# Substitutions in a nanobody against a reactive intermediate/imine deaminase

The target was the reactive intermediate/imine deaminase of *Ferruginivarius sediminum*.

Target sequence: MSSSNQRTVINAEGVVDWGLPYPHAIKFGNLVFLSGQLAQDEATGEPVEGGIKPQTRKVLENIKAVLEASGTSMDMVLKTTCFLMDRNDFDEFNVVYREFFPKGKEPARSTFQVAKLAPGYIVEIEVIAGIPD

Starting nanobody, numbered sequentially along the chain: QVQLQESGGGLVQSGGSLRLSCAASRNNVRFMLMGWYRQAPGNQRELVASISLRGRTYYVDSVKGRFTISRDIAENTVYLQMNSLNPEDTAVYYCKGVYMGYFDRGVYWGKGTQVTVSS

Folding the sequences together gives this model.
């Protein structure tokens, strides 16, 4: 089985690129590592409004777009790390999260409250995924 | 501190054209997502068009095919070419710039320029 052993930079066309020193993802072998995603509205450049549910949905949609640009899908996600500004949002976060990771297809997960995220963002998620041959 | 100044508004007949300009006070249009918003009396301010750092454009459906956003990095200016204007386009038009540092985010607004489209 041939797989790439070179480090490949991935930037998804439909996800905001601020020109900061990180790509949307790095692909190596049959794994891809995504930078943490925020709930940025591509048209306005601002955080999606409406609280934890709309922001979680936008983050997971951005993750999906980066995974597809990487040649993989949400079904291949192995690990999520979820950063919340307020742990009291956990239950509502999960309502949206399980829409993208239904029962029986959940990746491994860490979730915890952080001291600070970029202003106006209340959730950030990074993932590691496999890439099918 | 970034300051944005709009110009090019005015009174125009239905079917006419206007070109709005937004000059930034610093040489930073290349680092910002730039947008045009409008606000008619009694309404919320709404996005009309935007252009990303890499030049990707967005338009609200009501202006697609009629309006064109562009930028001139060398002149540090963003433009909105408005063609086939109709009375529903009457509003105050605002320029907006969004700068993203990881721990700082700058959102800058111009003071607005009036566009009035007569029937």
């Amino acid at each position: 089985m041939s797989s790439s052993n070179q480090r490949t930079v991935i930037n998804a066309e439909g996800v905001v690129d601020w020109g900061l020193p990180y790509p949307h993802a790095i692909k190596f072998g049959n794994l891809v590592f995504l930078s943490g995603q925020l709930a940025q509205d591509e048209a306005t450049g601002e955080p999606v409004e409406g609280g934890i549910k709309p922001q979680t949905r936008k983050v997971l949609e951005n993750i999906k777009a980066v995974l597809e640009a990487s040649g993989t899908s949400m079904d291949m996600v192995l690990k999520t790390t979820c950063f919340l500004m307020d742990r009291n949002d956990f239950d509502e976060f999960n309502v949206v999260y399980r829409e993208f990771f239904p029962k029986g297809k959940e990746p491994a997960r860490s979730t915890f409250q952080v001291a600070k995220l970029a202003p106006g963002y209340i959730v950030e998620i990074e993932v590691i995924a496999g890439i099918p041959d | 501190q970034v300051q944005l100044q709009e110009s090019g508004g005015g009174l125009v007949q239905s079917g006419g054209s206007l070109r709005l300009s937004c000059a930034a006070s610093r040489n930073n249009v290349r680092f910002m997502l730039m947008g045009w918003y409008r606000q008619a009396p009694g309404n919320q301010r709404e996005l009309v068009a935007s252009i990303s750092l890499r030049g990707r454009t967005y338009y609200v459906d009501s202006v697609k095919g009629r309006f064109t956003i562009s930028r001139d990095i060398a002149e540090n200016t963003v433009y909105l070419q408005m063609n086939s204007l109709n009375p529903e386009d009457t509003a105050v038009y605002y320029c907006k710039g969004v700068y993203m540092g990881y721990f700082d985010r700058g959102v800058y607004w111009g003071k607005g320029t009036q566009v009035t489209v007569s029937s």

Every structure and outcome here was a computed prediction, with nothing measured at the bench.

## Round 1

The starting nanobody, the first template, received S to I at position 50 and F to Y at position 103. In CDR2, S50 had hydrogen-bonded to the backbone of target A43, while F103 in CDR3 grazed target P119.

The result was a large predicted loss, with no reliable placement of the nanobody. Isoleucine lacks serine's hydroxyl and may have crowded the target loop, though neither substitution was tested alone.

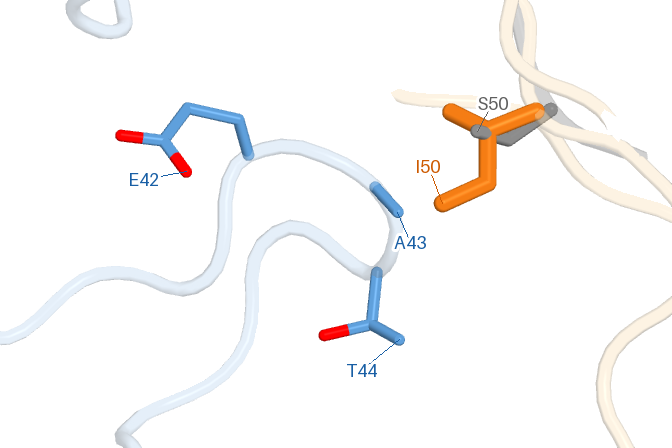
S to I at position 50, overlaid on the template's pose, with the old side chain gray, the new one orange and target E42, A43 and T44 blue. Here and below, any dashes link polar atoms that lie close in one sampled model; the text counts only contacts that most of the models share.

## Round 2

CDR3 took Y to M at position 102 and R to I at position 105. Y102 had hydrogen-bonded to target E124, and R105 had formed a salt bridge with target E46 and rested on P47.

Computed binding was about unchanged, and the template stayed. M102 found no lasting partner, while I105 lay against target P119. Both polar contacts seemed dispensable, unless the new packing compensated.

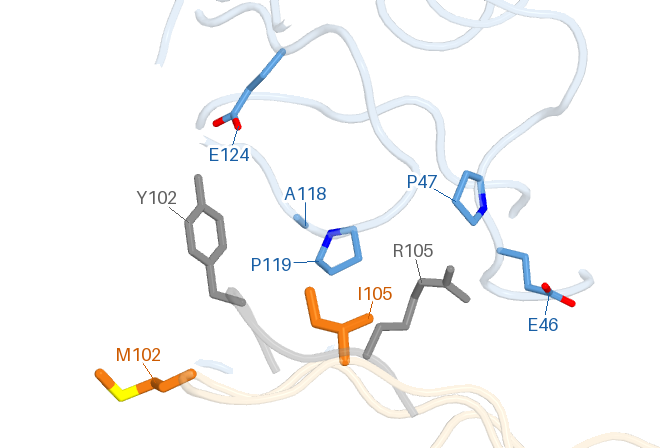
Y to M at position 102 and R to I at position 105, with target E46, P47, P119 and E124.

## Round 3

Next came L to I at position 53 and M to F at position 100. Both old residues had leaned on target W18, and M100 also on Y121.

This variant was a better predicted binder and became the template. I53 stayed on W18, and F100 reached target W18, L20, L38 and A118, although binder Y102 lost its hydrogen bond. The broad ring probably filled this hydrophobic patch better than methionine, but I53 may have contributed.

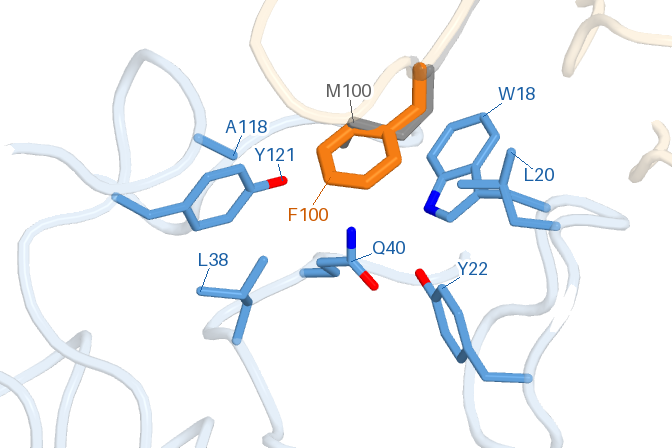
M to F at position 100, with target W18, L20, L38, A118 and Y121.

## Round 4

The substitutions were Y to H at position 58, which had packed against target A43, and R to Y at position 105, the partner of target E46 and P47.

Computed binding went down. H58 touched target E42 and A43, while Y105 only skimmed the surface. Binder K96 gained a hydrogen bond to the backbone of target T44, but framework L47 left A43. Since R105 had seemed replaceable, altered packing around A43 was a plausible cause.

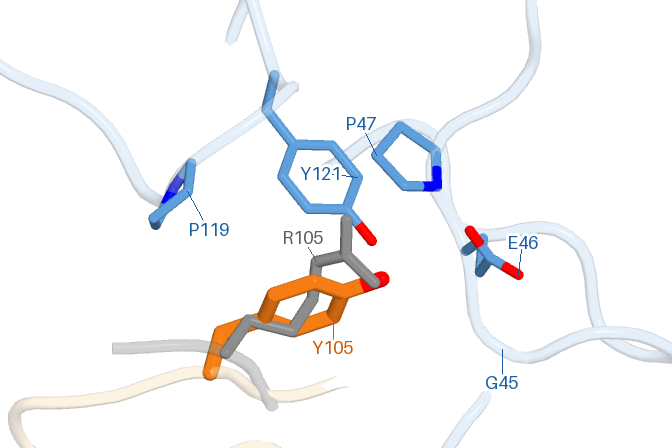
R to Y at position 105, with target G45, E46, P47 and P119.

## Round 5

This round paired F to N at position 100 with R to Q at position 105. F100 had covered the hydrophobic patch, and R105 had bridged to target E46.

The pair was predicted to impair binding. N100 kept only target W18, and Q105 hydrogen-bonded to the backbone of target G45. A small polar amide was probably a poor match for the nonpolar surface the ring had buried.

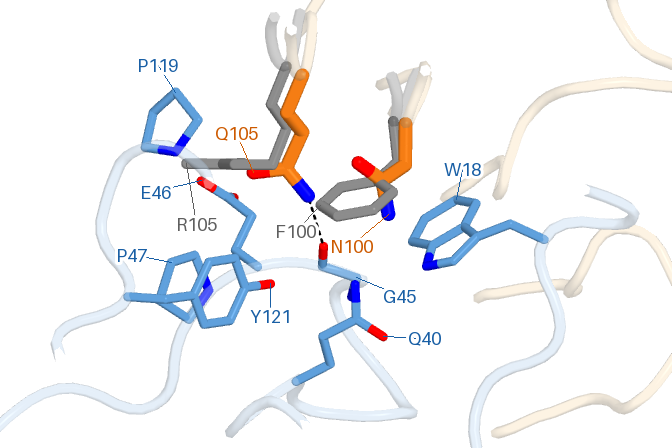
F to N at position 100 and R to Q at position 105, with target W18, G45 and E46.

## Round 6

Y to D at position 58 and F to L at position 100 replaced the rings lying on target A43 and the hydrophobic patch, respectively.

The variant was expected to be a much weaker binder, and its pose was too uncertain to read. Aspartate may have been repelled by nearby target E42, while leucine offered less surface to bury.

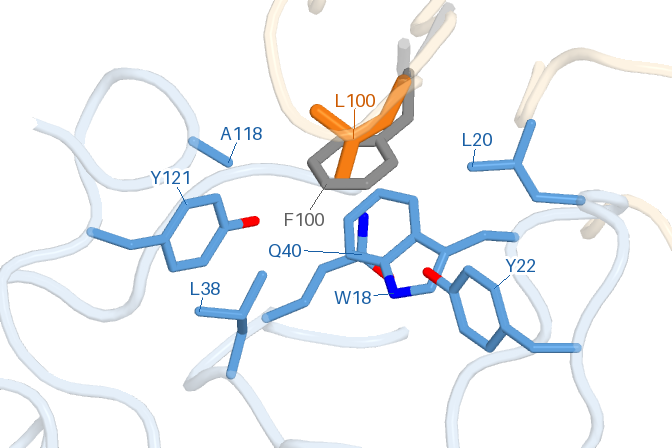
F to L at position 100, with target W18, L20, L38 and A118.

## Round 7

CDR3 received F to V at position 100 and Y to S at position 102. F100 had spanned target W18, L20, L38 and A118, whereas Y102 by then only brushed A118.

Computed binding went down sharply. V100 retained W18 alone, and S102 held no stable contact. Valine was probably too short to cross the patch, though losing the tyrosine may also have affected the loop's shape.

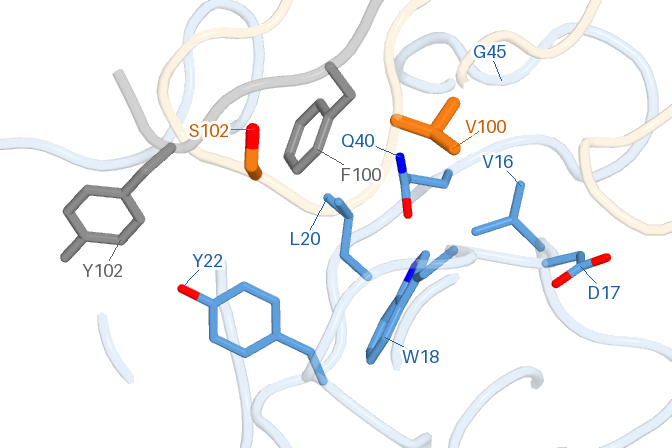
F to V at position 100 and Y to S at position 102, with target W18, L20 and Y22.

## Round 8

L to Y at position 33, in CDR1, accompanied I to T at position 53. Both old side chains had touched target W18, and L33 also T44.

This was a poorer predicted binder, and its pose shifted. Y33 lay on target E42, T44 and G45, and T53 hydrogen-bonded to the backbone of target D17. Both left W18, as did binder V98. Contacts gained elsewhere apparently could not make up for uncovering the tryptophan.

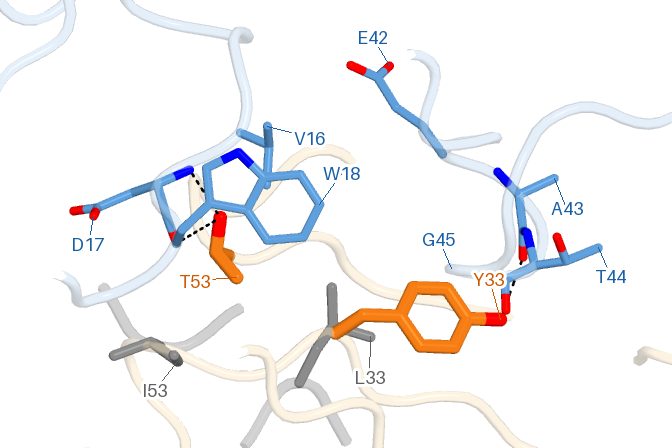
L to Y at position 33 and I to T at position 53, with target D17, W18, E42 and T44.

## Round 9

F to L at position 100, on the hydrophobic patch, was combined with R to Q at position 105, beside target E46 and P47.

A predicted loss followed. L100 kept target W18 and A118 but missed L20 and L38, Q105 hardly reached target P119, and binder L33 and V98 slipped off W18. Hydrophobicity alone seemed insufficient at position 100, although Q105 could have shared the cost.

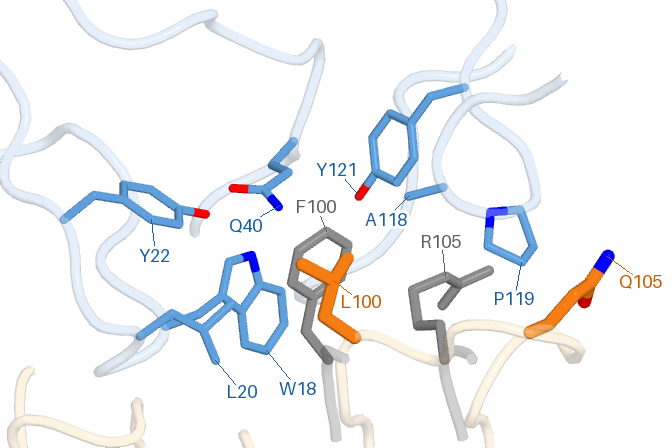
F to L at position 100 and R to Q at position 105, with target W18, L20, A118 and P119.

## Round 10

CDR2 took R to D at position 56 and Y to M at position 58. R56 had hydrogen-bonded to the backbone of target E13, and Y58 had covered target A43.

Together they were predicted to impair binding severely, and no dependable pose emerged. Aspartate cannot donate arginine's hydrogen bond, and its charge may have been unwelcome near E13. The methionine's share remained unknown.

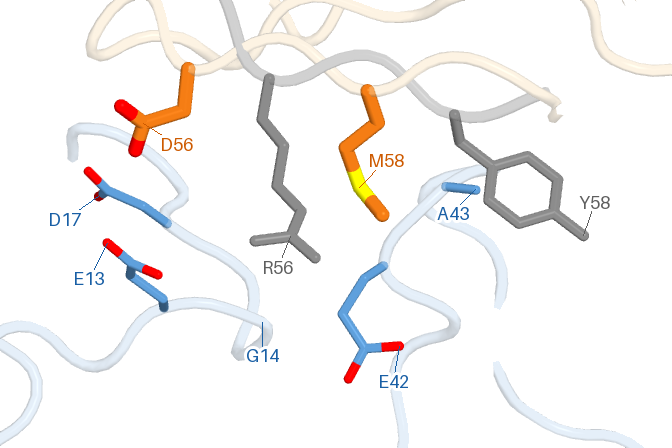
R to D at position 56 and Y to M at position 58, with target E13, D17, E42 and A43.

## Round 11

Here the substitutions were I to H at position 53 and K to T at position 96. I53 had sat on target W18, while K96 had lain along target E46 in a salt bridge.

The predicted loss was large. H53 touched target D17, W18 and G19, and binder R105 settled against E46, but T96 had no steady partner. Losing the lysine's charge and reach was a likely cause, though polar histidine may also have suited W18 less well.

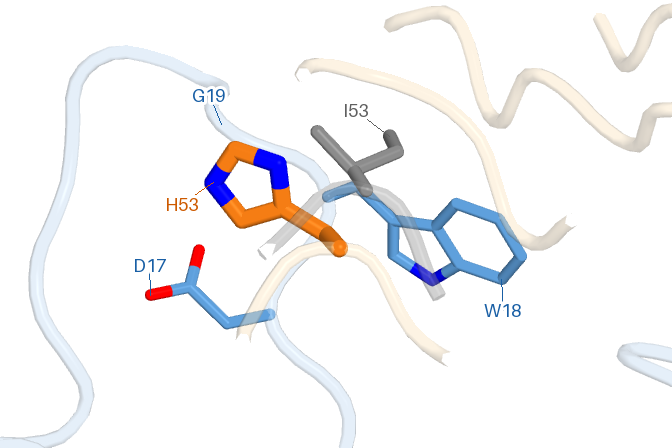
I to H at position 53, with target D17, W18 and G19.

## Round 12

R to L at position 54 came with R to L at position 56. R54 had formed a salt bridge with target D17, and R56 had bonded to the backbone of target E13.

The variant was a far poorer predicted binder. L54 still lay against D17, with a backbone hydrogen bond, while L56 merely grazed target G14. Removing both positive charges beside this acidic loop may have been costly, but their roles were not separated.

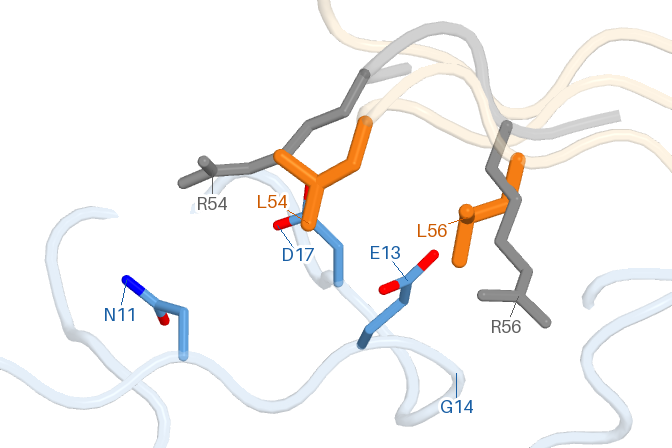
R to L at positions 54 and 56, with target E13, G14 and D17.

## Round 13

This round made R to Q at position 56 and F to P at position 103. R56 had held the backbone of target E13, and F103 had lightly touched target K116 and P119.

Computed binding fell steeply. Q56 scarcely reached target E13 and G14, and P103 made no lasting contact. Binder L33 and V98 left target W18, and R105 lost its salt bridge. This again suggested a need for R56, although proline could also have distorted CDR3.

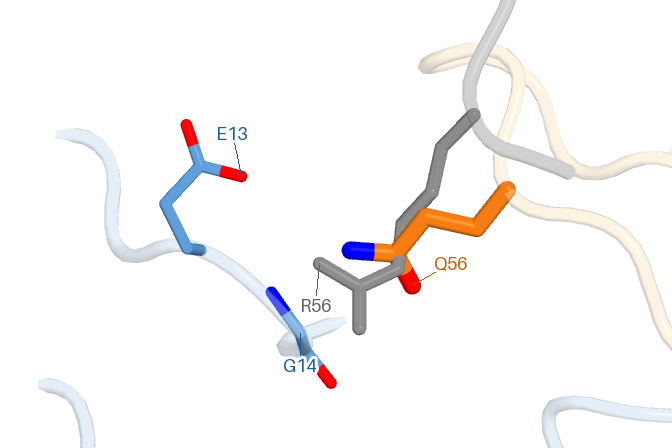
R to Q at position 56, with target E13 and G14.

## Round 14

S to L at position 50 was joined by F to V at position 103. The serine had bonded to the backbone of target A43, and the phenylalanine had brushed target K116 and P119.

A much weaker binder was expected, with no trustworthy pose. As in round 1, a bulky replacement for serine looked responsible, but position 103 had changed both times.

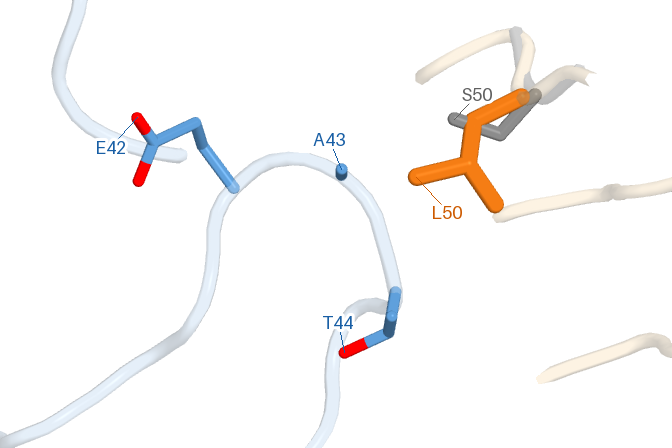
S to L at position 50, overlaid on the template's pose, with target E42, A43 and T44.

## Round 15

The template received M to I at position 32 and R to D at position 54. M32 had lacked a steady contact, while R54 had packed and paired charges with target D17.

The outcome was a predicted gain, and this became the template. I32 and binder S52 met target W18, D54 hydrogen-bonded to the backbone of D17, and binder R56 and K96 added contacts with target V16 and T44, respectively. Binder V98 and F100 left W18, and R105 lost its salt bridge.

Charge alone would have argued against aspartate beside D17. The backbone bond and repacking around W18 perhaps outweighed that, though neither substitution could be credited alone.

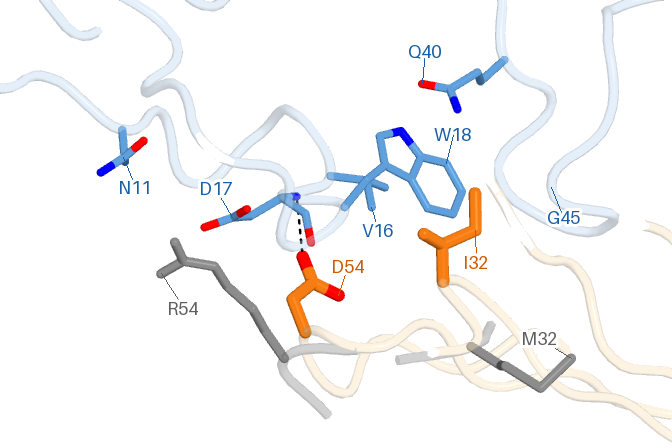
M to I at position 32 and R to D at position 54, with target V16, D17 and W18.

## Round 16

S to F at position 50 came with V to A at position 98. S50 had kept its bond to target A43, while V98 only skimmed target T44 and G45.

Computed binding dropped heavily, and the nanobody could not be placed reliably. F103 was intact this time, strengthening the inference that position 50 could not accept a large nonpolar group.

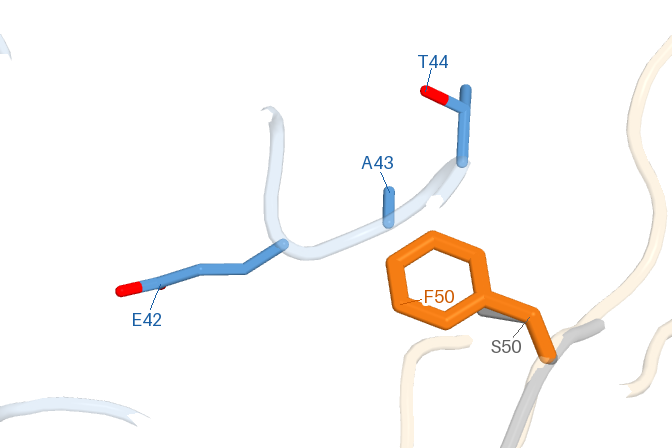
S to F at position 50, overlaid on the template's pose, with target E42, A43 and T44.

## Round 17

I to F at position 32 and Y to V at position 58 replaced residues resting on target W18 and A43, respectively.

Predicted binding held roughly level, so the template was retained. V58 still touched A43, but F32 and binder S52 left W18. Binder L47 left A43, and D54 lost its backbone bond while lying near the like charge of target D17. Binder F100 regained W18 and reached target Y121, perhaps offsetting those losses.

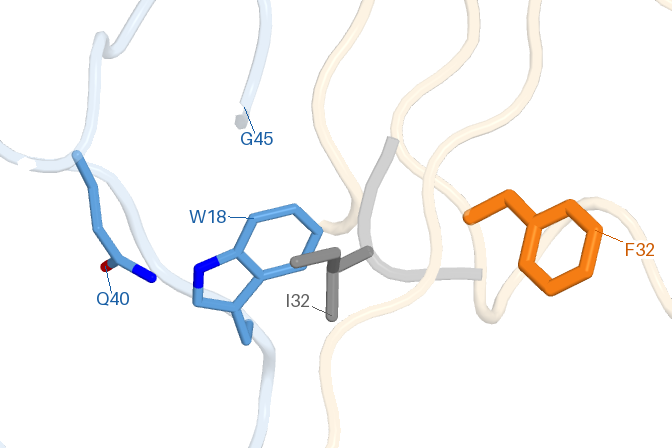
I to F at position 32, with target W18, Q40 and G45.

## What the predictions favored

The best design came from round 15 and carried I32, I53, D54 and F100. It was a better predicted binder than the start, with an interface modelled at moderate confidence.

Final sequence: QVQLQESGGGLVQSGGSLRLSCAASRNNVRFILMGWYRQAPGNQRELVASISIDGRTYYVDSVKGRFTISRDIAENTVYLQMNSLNPEDTAVYYCKGVYFGYFDRGVYWGKGTQVTVSS

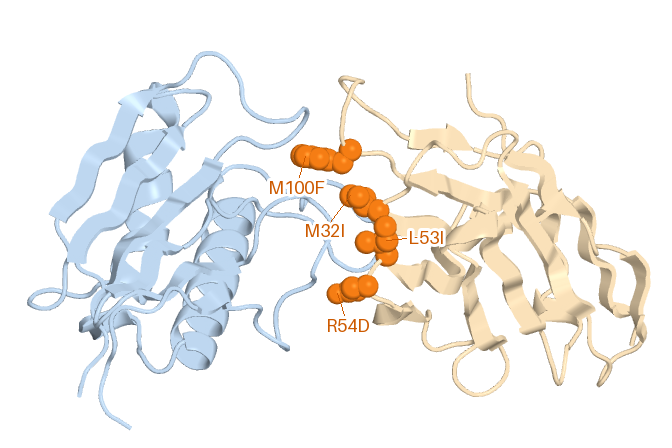
The final complex, with the target pale blue, the nanobody pale orange and the substituted side chains as orange spheres.

The predictions favored surrounding target W18 with aliphatic side chains at binder positions 32, 33 and 53, and placing phenylalanine at 100 against target L20 and A118. They also favored keeping three polar anchors: a small S50 for the backbone of target A43, R56 for the backbone of target E13, and K96 for target T44 and E46.

Binder positions 54, 102 and 105 appeared more tolerant, and 58 accepted valine in one pairing. The choices to avoid were bulk at 50, smaller or polar residues at 100, polar residues at 53, acids at 56 or 58, and removal of R56 or K96. Because substitutions always came in pairs, each of these preferences remained an inference.